# A nanobody against a thioesterase-like protein

The target is a fluoroacetyl-CoA-specific thioesterase-like domain-containing protein from Bacillales.

Target sequence: MNVATGQSVVMTHIVEEKDLATNWRNDVPVLATPILLWLSEIACMKAIEQEISTDMMTVGYSHHSRHQAASSLGEEVTITATLTRVENKKLCFDVVAHDTNGEIFKGEHERFLIDKNKFLEKLSKKERRNG

Starting nanobody, numbered sequentially along the chain: QVQLVESGGGLVQAGDSLTLSCAASGRTSSISIMGWFRQHPGKEREFVASINVIIPKKYYADSVKGRFTISRDDVKNMVYLQMNSLKPEDTAVYYCAAQKEVRVSMSGSPDYYWGQGTQVTVSS

The predicted pose of the binder on its target:
Amino acid sequence: MNVATGQSVVMTHIVEEKDLATNWRNDVPVLATPILLWLSEIACMKAIEQEISTDMMTVGYSHHSRHQAASSLGEEVTITATLTRVENKKLCFDVVAHDTNGEIFKGEHERFLIDKNKFLEKLSKKERRNG
Amino acid sequence: QVQLVESGGGLVQAGDSLTLSCAASGRTSSISIMGWFRQHPGKEREFVASINVIIPKKYYADSVKGRFTISRDDVKNMVYLQMNSLKPEDTAVYYCAAQKEVRVSMSGSPDYYWGQGTQVTVSS
Repeated sequence: MNVATGQSVVMTHIVEEKDLATNWRNDVPVLATPILLWLSEIACMKAIEQEISTDMMTVGYSHHSRHQAASSLGEEVTITATLTRVENKKLCFDVVAHDTNGEIFKGEHERFLIDKNKFLEKLSKKERRNG
Repeated sequence: QVQLVESGGGLVQAGDSLTLSCAASGRTSSISIMGWFRQHPGKEREFVASINVIIPKKYYADSVKGRFTISRDDVKNMVYLQMNSLKPEDTAVYYCAAQKEVRVSMSGSPDYYWGQGTQVTVSS
């Protein structure tokens, strides 16, 4: 398992109707912030996917970011994720996104590297206590 | 296909400077990230520096910040690593690396392309 700083990806996405803030109780037909946060997580996962074993996965822990500009339906958004720090099981990423008009999003995202089997076992114990 | 060829390695003394070059050839049009990794004897490859060719963003490993500078000549399709204030612990094989952009709809991770490496040896 060789997760190392500098692992990175550039990911592109064309804004679709389902991505618009109008689906999130806003009247403005632009790329919704929750969708951009989701795309940022996908980019972070793709940046390190080849370096983790099938027994392991990552789960989202935190975001600290700003969505600074709007993107319209049909615009191409480019998301760059780079692993910048590894603190034990915590993976820290820089994320930046652009559309054709410039930077639209900037921030950091943290994910925890976990063992799939141990996570599922822990979840099963919670269900038994509640049942 | 992308081919990467490093040059500029060699034997230098501690405190010296050295510039590594990497030439990319082949199907280079969608290269989005270029960078440098190094491998010390008996150790795994570690990150040194990278540059995003889509947005002008550079990253450096903590061990080289302030001493190394990555740069790019997009006309020549070249990436450079300026290494100043070299230390014996910088002794390694240095590899150029490149990555192409991916779309969110594509499954899987982007592939890395690697050069064959160039030896840098820093004597005390």

All structures and changes in binding described here come from computation, and none has been measured.

## The binding loops and the target's strands

What does V102I/D111S do to the nanobody's CDR3? V102 makes backbone hydrogen bonds with target V10 and T12 and rests against M11, while D111 hydrogen-bonds to target Q50.

The pair is predicted to strengthen binding and becomes the current lead. I102 keeps the backbone pairing, adds a bond to target T12 and extends its packing to V9 and K46, whereas S111 only grazes Q50. The extra packing may help, though the round cannot separate the two replacements.

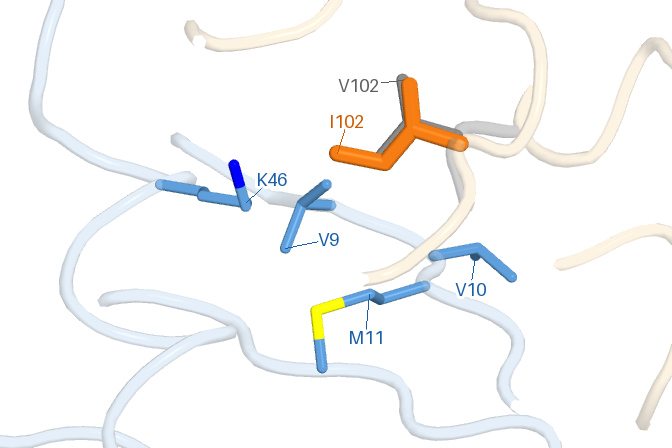
V102I is shown with target V9, V10, M11 and K46, with the old side chain gray, the new one orange and the target's residues blue. Each close-up shows one of several predicted models, with close polar atoms joined by dashes; the description keeps to bonds found in a majority of the models.

How does N52S/I54P/R103L compare? In CDR2, N52 hydrogen-bonds to target T80, and I54 lightly brushes target V10 and T78. In CDR3, R103 forms a salt bridge with target E76.

Predicted binding weakens sharply, and the lead stands. The variant has no reliable placement, so its contacts are unknown. Serine may be too short to reach target T80, or proline may distort CDR2.

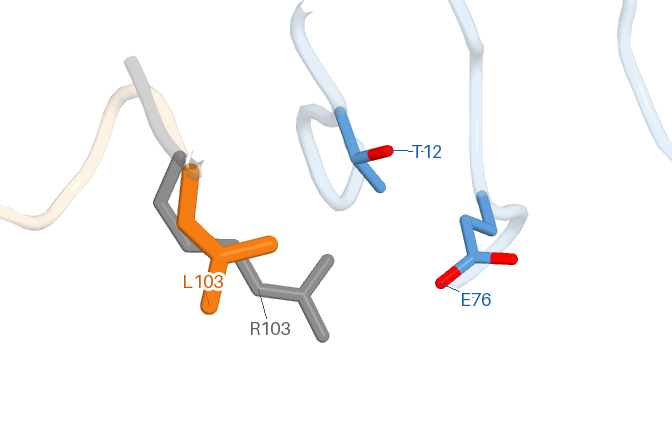
R103L is shown with target T12 and E76.

What follows from Y59W/I102T/G108Y? Binder Y59 lies against target T82 and T84, I102 pairs with the target strand and packs on V9, M11 and K46, and the G108 backbone hydrogen-bonds to target K46.

This set is predicted to weaken binding greatly and is dropped. No trustworthy complex emerges. Fitting larger rings at binder positions 59 and 108 could be difficult, but no replacement can be singled out.

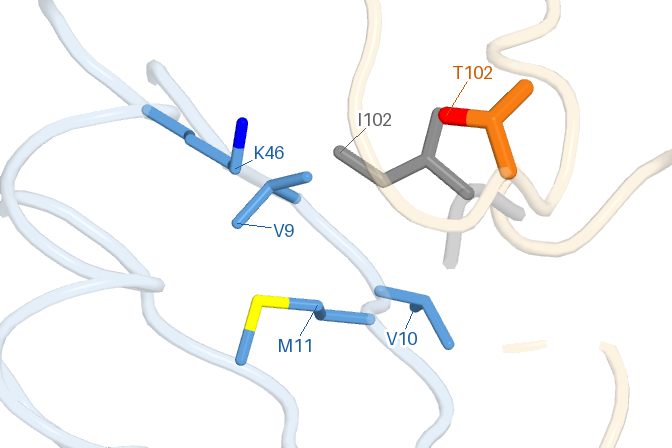
I102T is laid onto the lead's pose beside target V9, V10, M11 and K46.

What happens with the aromatic set S32Y/V104Y/S109F? In CDR1, S32 touches target V10. Binder V104 pairs with the backbone of target T12 and sits against M11, H13 and L39. Binder S109 meets the target helix at K46, E49 and Q50, hydrogen-bonding to the last.

A large weakening of binding is predicted, so the lead is unchanged. The binder's position becomes uncertain. Each replacement puts a bulky ring where a small side chain already touches the target, which suggests crowding.

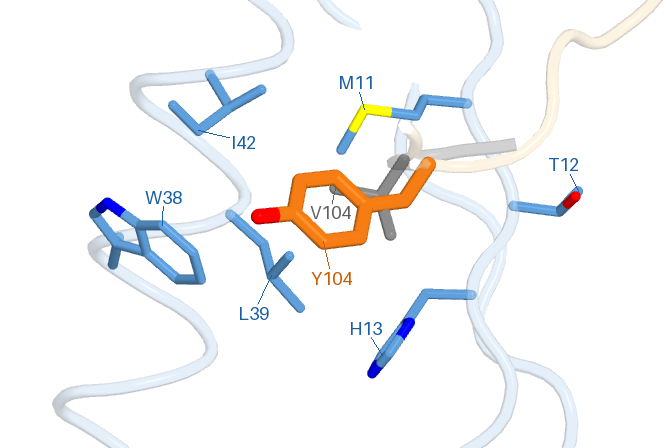
V104Y is shown with target M11, T12, H13, W38, L39 and I42.

What is the effect of E101Y/R103Q? Binder E101 lies across target V10 and T12, and R103 holds the salt bridge to target E76.

Predicted binding is essentially unchanged, and neither replacement is kept. Y101 covers the same target residues, Q103 only skims target M11 and T12, and binder P110 loses its backbone bond to target Q50. The salt bridge appears dispensable, unless the tyrosine makes up for its loss.

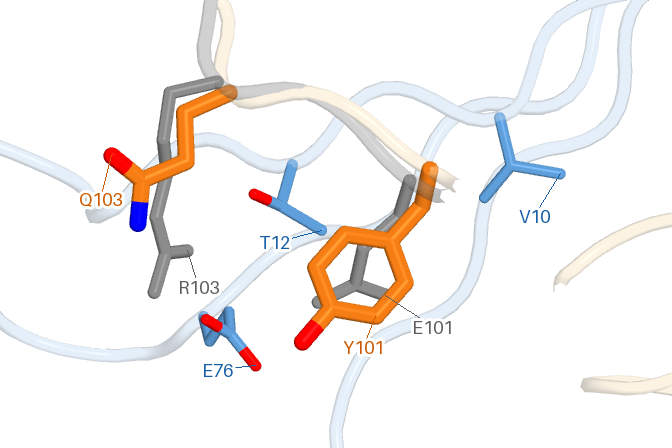
E101Y and R103Q are shown with target V10, T12 and E76.

## The helix face and the flanking loops

Where does M106D/S109P take the design? Binder M106 hydrogen-bonds to target K46 through its backbone, while S109 touches target K46, E49 and Q50 and hydrogen-bonds to Q50.

These replacements are predicted to strengthen binding, and both enter the current lead. D106 keeps the backbone bond, P109 rests on target E49 and Q50, and binder P110 gains packing on target K46. Binder R103 loses its salt bridge. Proline may stiffen the loop in a useful shape, and aspartate may suit the nearby lysine, although no salt bridge to it appears.

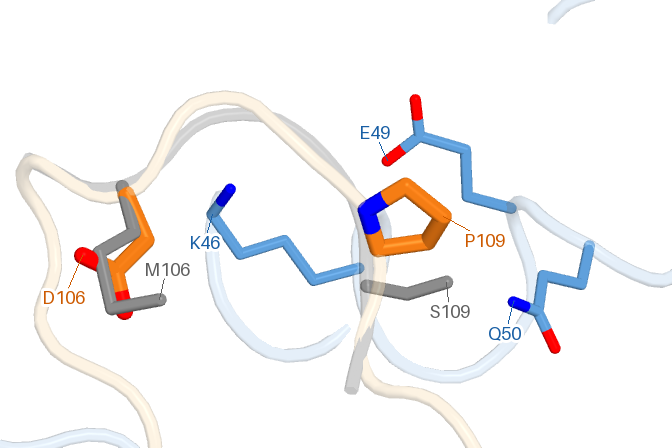
S109P and M106D are shown with target K46, E49 and Q50.

How does I102L/P110T fare? Binder I102 packs against target V9, M11 and K46 while pairing with the strand. Binder P110 touches target V9 and K46, and its backbone bonds to Q50.

The pair is predicted to weaken binding and is set aside. L102 keeps the pairing but packs only against target V9. T110 hydrogen-bonds to target K46, E49 and Q50, yet binder D106 loses its bond to K46 and P109 its packing on the helix. The new polar contacts seem not to repay a disturbed loop fit.

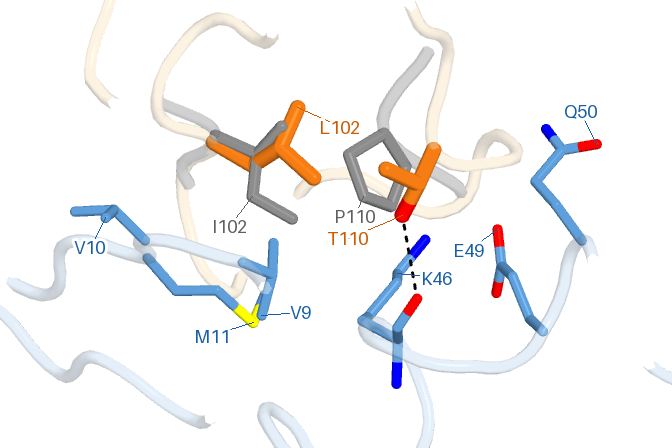
I102L and P110T are shown with target V9, V10, M11, K46, E49 and Q50.

What comes of I55L/D106I/Y112A? In CDR2, I55 rests on target V96 and H98. The binder's D106 backbone bonds to target K46, and Y112 grazes target G6, Q7 and S8.

Binding is predicted to weaken, leaving the lead in place. L55 and I106 retain their predecessors' contacts, while A112 makes no lasting one. Salt bridges form from binder K57 and R103 to target D94 and E76, but binder P109 loses target E49 and P110 loses K46. Looser helix packing may contribute, though the contacts give no clear explanation.

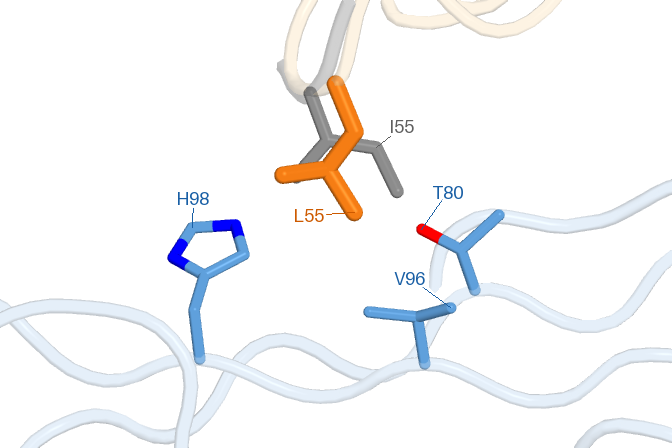
I55L is shown with target T80, V96 and H98.

What does S32G/R103P/G108R bring? Binder S32 touches target V10. In the current lead, R103 only skims target M11 and T12, and G108 only skims target K46 and E49.

The trio is predicted to strengthen binding and is carried forward. G32 and P103 make little contact, while the R108 backbone bonds to target K46. Binder I33 now reaches target T80, I55 reaches target E103, and K57 forms a salt bridge with target D94. Binder I102 loses its added bond to target T12, and V104 and P109 lose contact with target H13 and E49, respectively. The gain may reflect a reseating of the loops, perhaps with proline steadying CDR3.

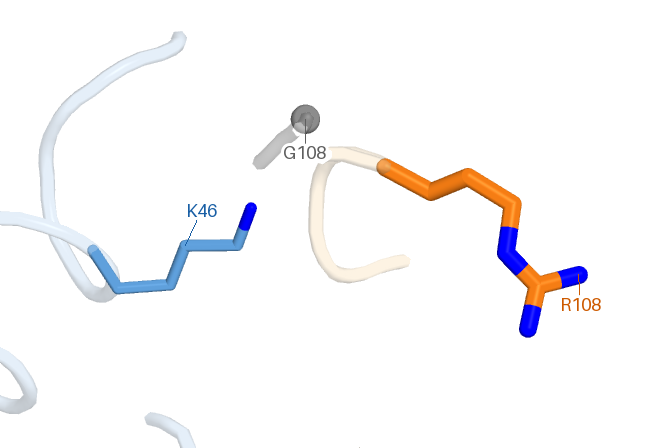
G108R is shown with target K46.

## The strand pairing and its surroundings

How does the interface respond to I54V/I102R/V104I? Binder I54 touches target H98. Binder I102 and V104 both pair with the target strand, the former packing on V9, M11 and K46, the latter on M11 and L39.

Together they are predicted to strengthen binding, giving a new lead. V54 still touches target H98, and R102 keeps the backbone pairing without the packing. I104 reaches target M11, H13, L39 and I42. Fuller coverage of this largely nonpolar patch is a plausible reason, though that replacement is not tested alone.

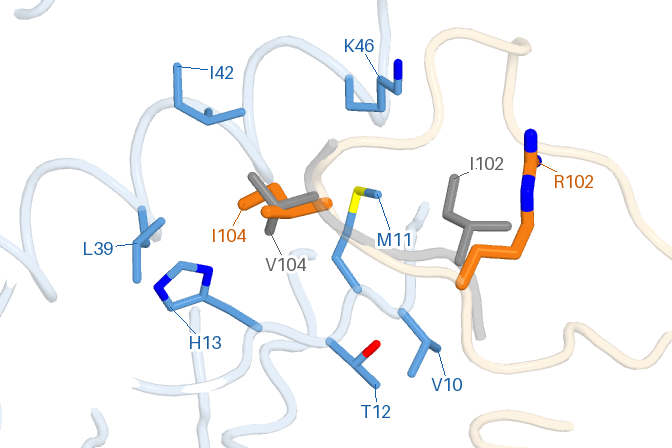
V104I and I102R are shown with target V10, M11, T12, H13, L39, I42 and K46.

What results from Y59E/Q99K/P103Y? Binder Y59 lies on target T82, T84 and D94 and hydrogen-bonds to D94. Binder Q99 bonds to the backbone of target S8 and V10 and touches V9, while P103 brushes target M11 and T12.

The prediction is for much weaker binding, and the set is discarded. No dependable binding geometry is found. Glutamate could be repelled by target D94, and lysine cannot accept hydrogen bonds as glutamine's amide does.

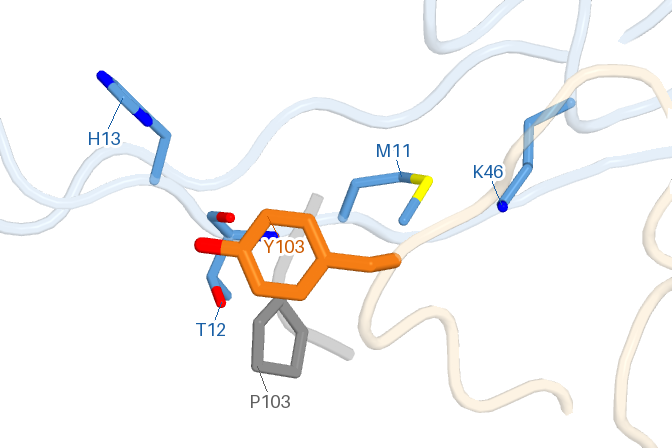
P103Y is laid onto the lead's pose beside target M11, T12, H13 and K46.

How does R108K/P110K/Y112S play out? Binder R108 now only grazes target K46 and E49, P110 rests against target V9 and K46, and Y112 hydrogen-bonds to target S8.

This combination is predicted to weaken binding severely and is not kept. Its placement is unresolved. Lysine at binder position 110 would remove the proline's constraint and bring positive charge near target K46, while S112 may fall short of target S8.

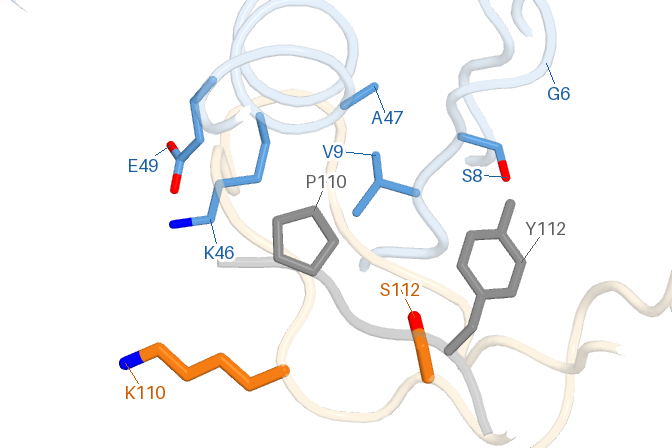
P110K and Y112S are laid onto the lead's pose beside target G6, S8, V9, K46, A47 and E49.

What difference does E101I/R102I make? Binder E101 touches target V10, T12 and T78, close to the like charge of E76. Binder R102 pairs through its backbone with target V10 and T12.

The change is predicted to weaken binding, so the lead stays. I101 removes the like-charge pairing but loses target T78, and I102 adds packing on target M11. Binder I33 gains target S8 and V9, while I55 trades target A97 and E103 for T80, and Y59 loses target T84. Isoleucine at 102 served earlier leads, so the cost may come from position 101 or the shift in CDR2.

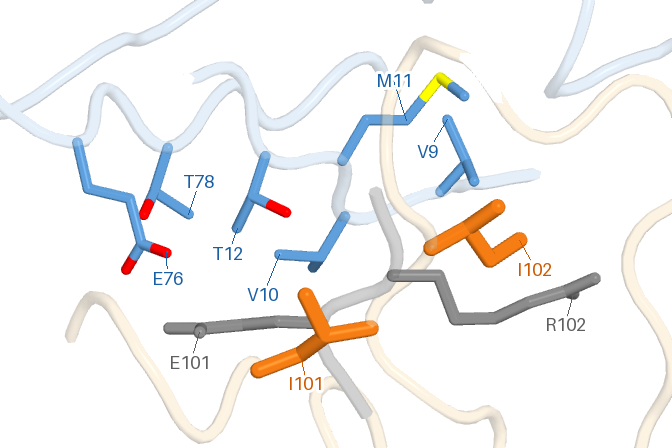
E101I and R102I are shown with target V9, V10, M11, T12, E76 and T78.

What is the outcome of I55R/P103R? Binder I55 covers target V96, A97, H98 and E103, whereas P103 has only slight contact with target M11 and T12.

Predicted binding weakens greatly, and the lead is retained. R55 touches only target H98, and binder Y112 loses its bond to target S8, although R103 bonds to target T12 and restores the E76 salt bridge. Since earlier leads carried R103, the likelier cause is a long, charged side chain replacing the compact, nonpolar I55.

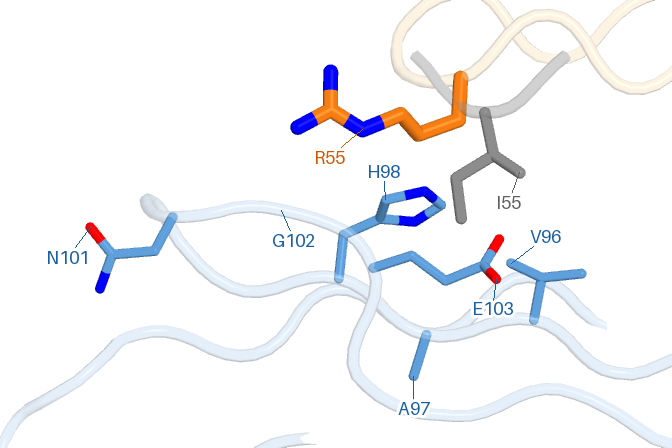
I55R is shown with target V96, A97, H98, N101, G102 and E103.

What does D106G/P109T/P110L do? The binder's D106 backbone bonds to target K46, P109 rests on target Q50, and P110 packs against target V9 and K46.

It is predicted to weaken binding substantially and is left behind. The complex cannot be modelled with confidence. Adding glycine and removing both prolines may leave CDR3 too flexible to hold its shape against the helix.

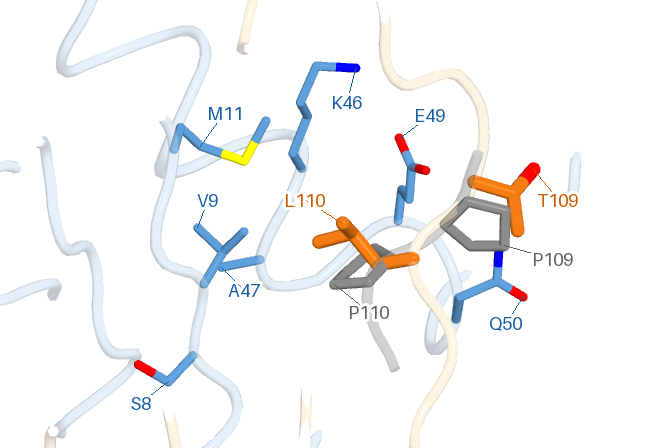
P110L and P109T are laid out beside target S8, V9, M11, K46, A47, E49 and Q50.

## What the target wants from a binder

The best design overall is the lead produced by I54V/I102R/V104I. It differs from the start by S32G/I54V/V102R/R103P/V104I/M106D/G108R/S109P/D111S, has a confidently modelled interface and is predicted to bind far more strongly.

Final sequence: QVQLVESGGGLVQAGDSLTLSCAASGRTSSIGIMGWFRQHPGKEREFVASINVVIPKKYYADSVKGRFTISRDDVKNMVYLQMNSLKPEDTAVYYCAAQKERPISDSRPPSYYWGQGTQVTVSS

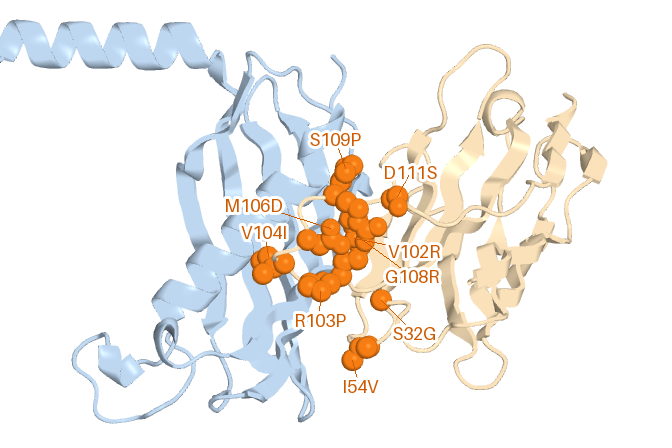
The final complex shows the target in pale blue, the binder in pale orange and side chains that differ from the start as orange spheres.

The predictions favor a CDR3 that pairs with target V10 and T12 through the backbone of binder positions 102 and 104, supported by Q99. Position 102 accommodates isoleucine or arginine, depending on context, while 104 suits a branched nonpolar side chain against target M11, H13, L39 and I42. Position 103 can be proline, with no need for a salt bridge to target E76. At the helix, the favored loop offers backbone bonds to target K46 and packs with prolines at 109 and 110.

In CDR2, the predictions favor N52 bonding to target T80, isoleucine at 55 over target V96 and H98, and K57 and Y59 beside target D94.

They disfavor sets that put aromatic rings at binder positions 32, 104, 108 or 109, put charge at 55 or 59, or remove P110. Every round combines replacements, so these preferences for individual positions remain inferences.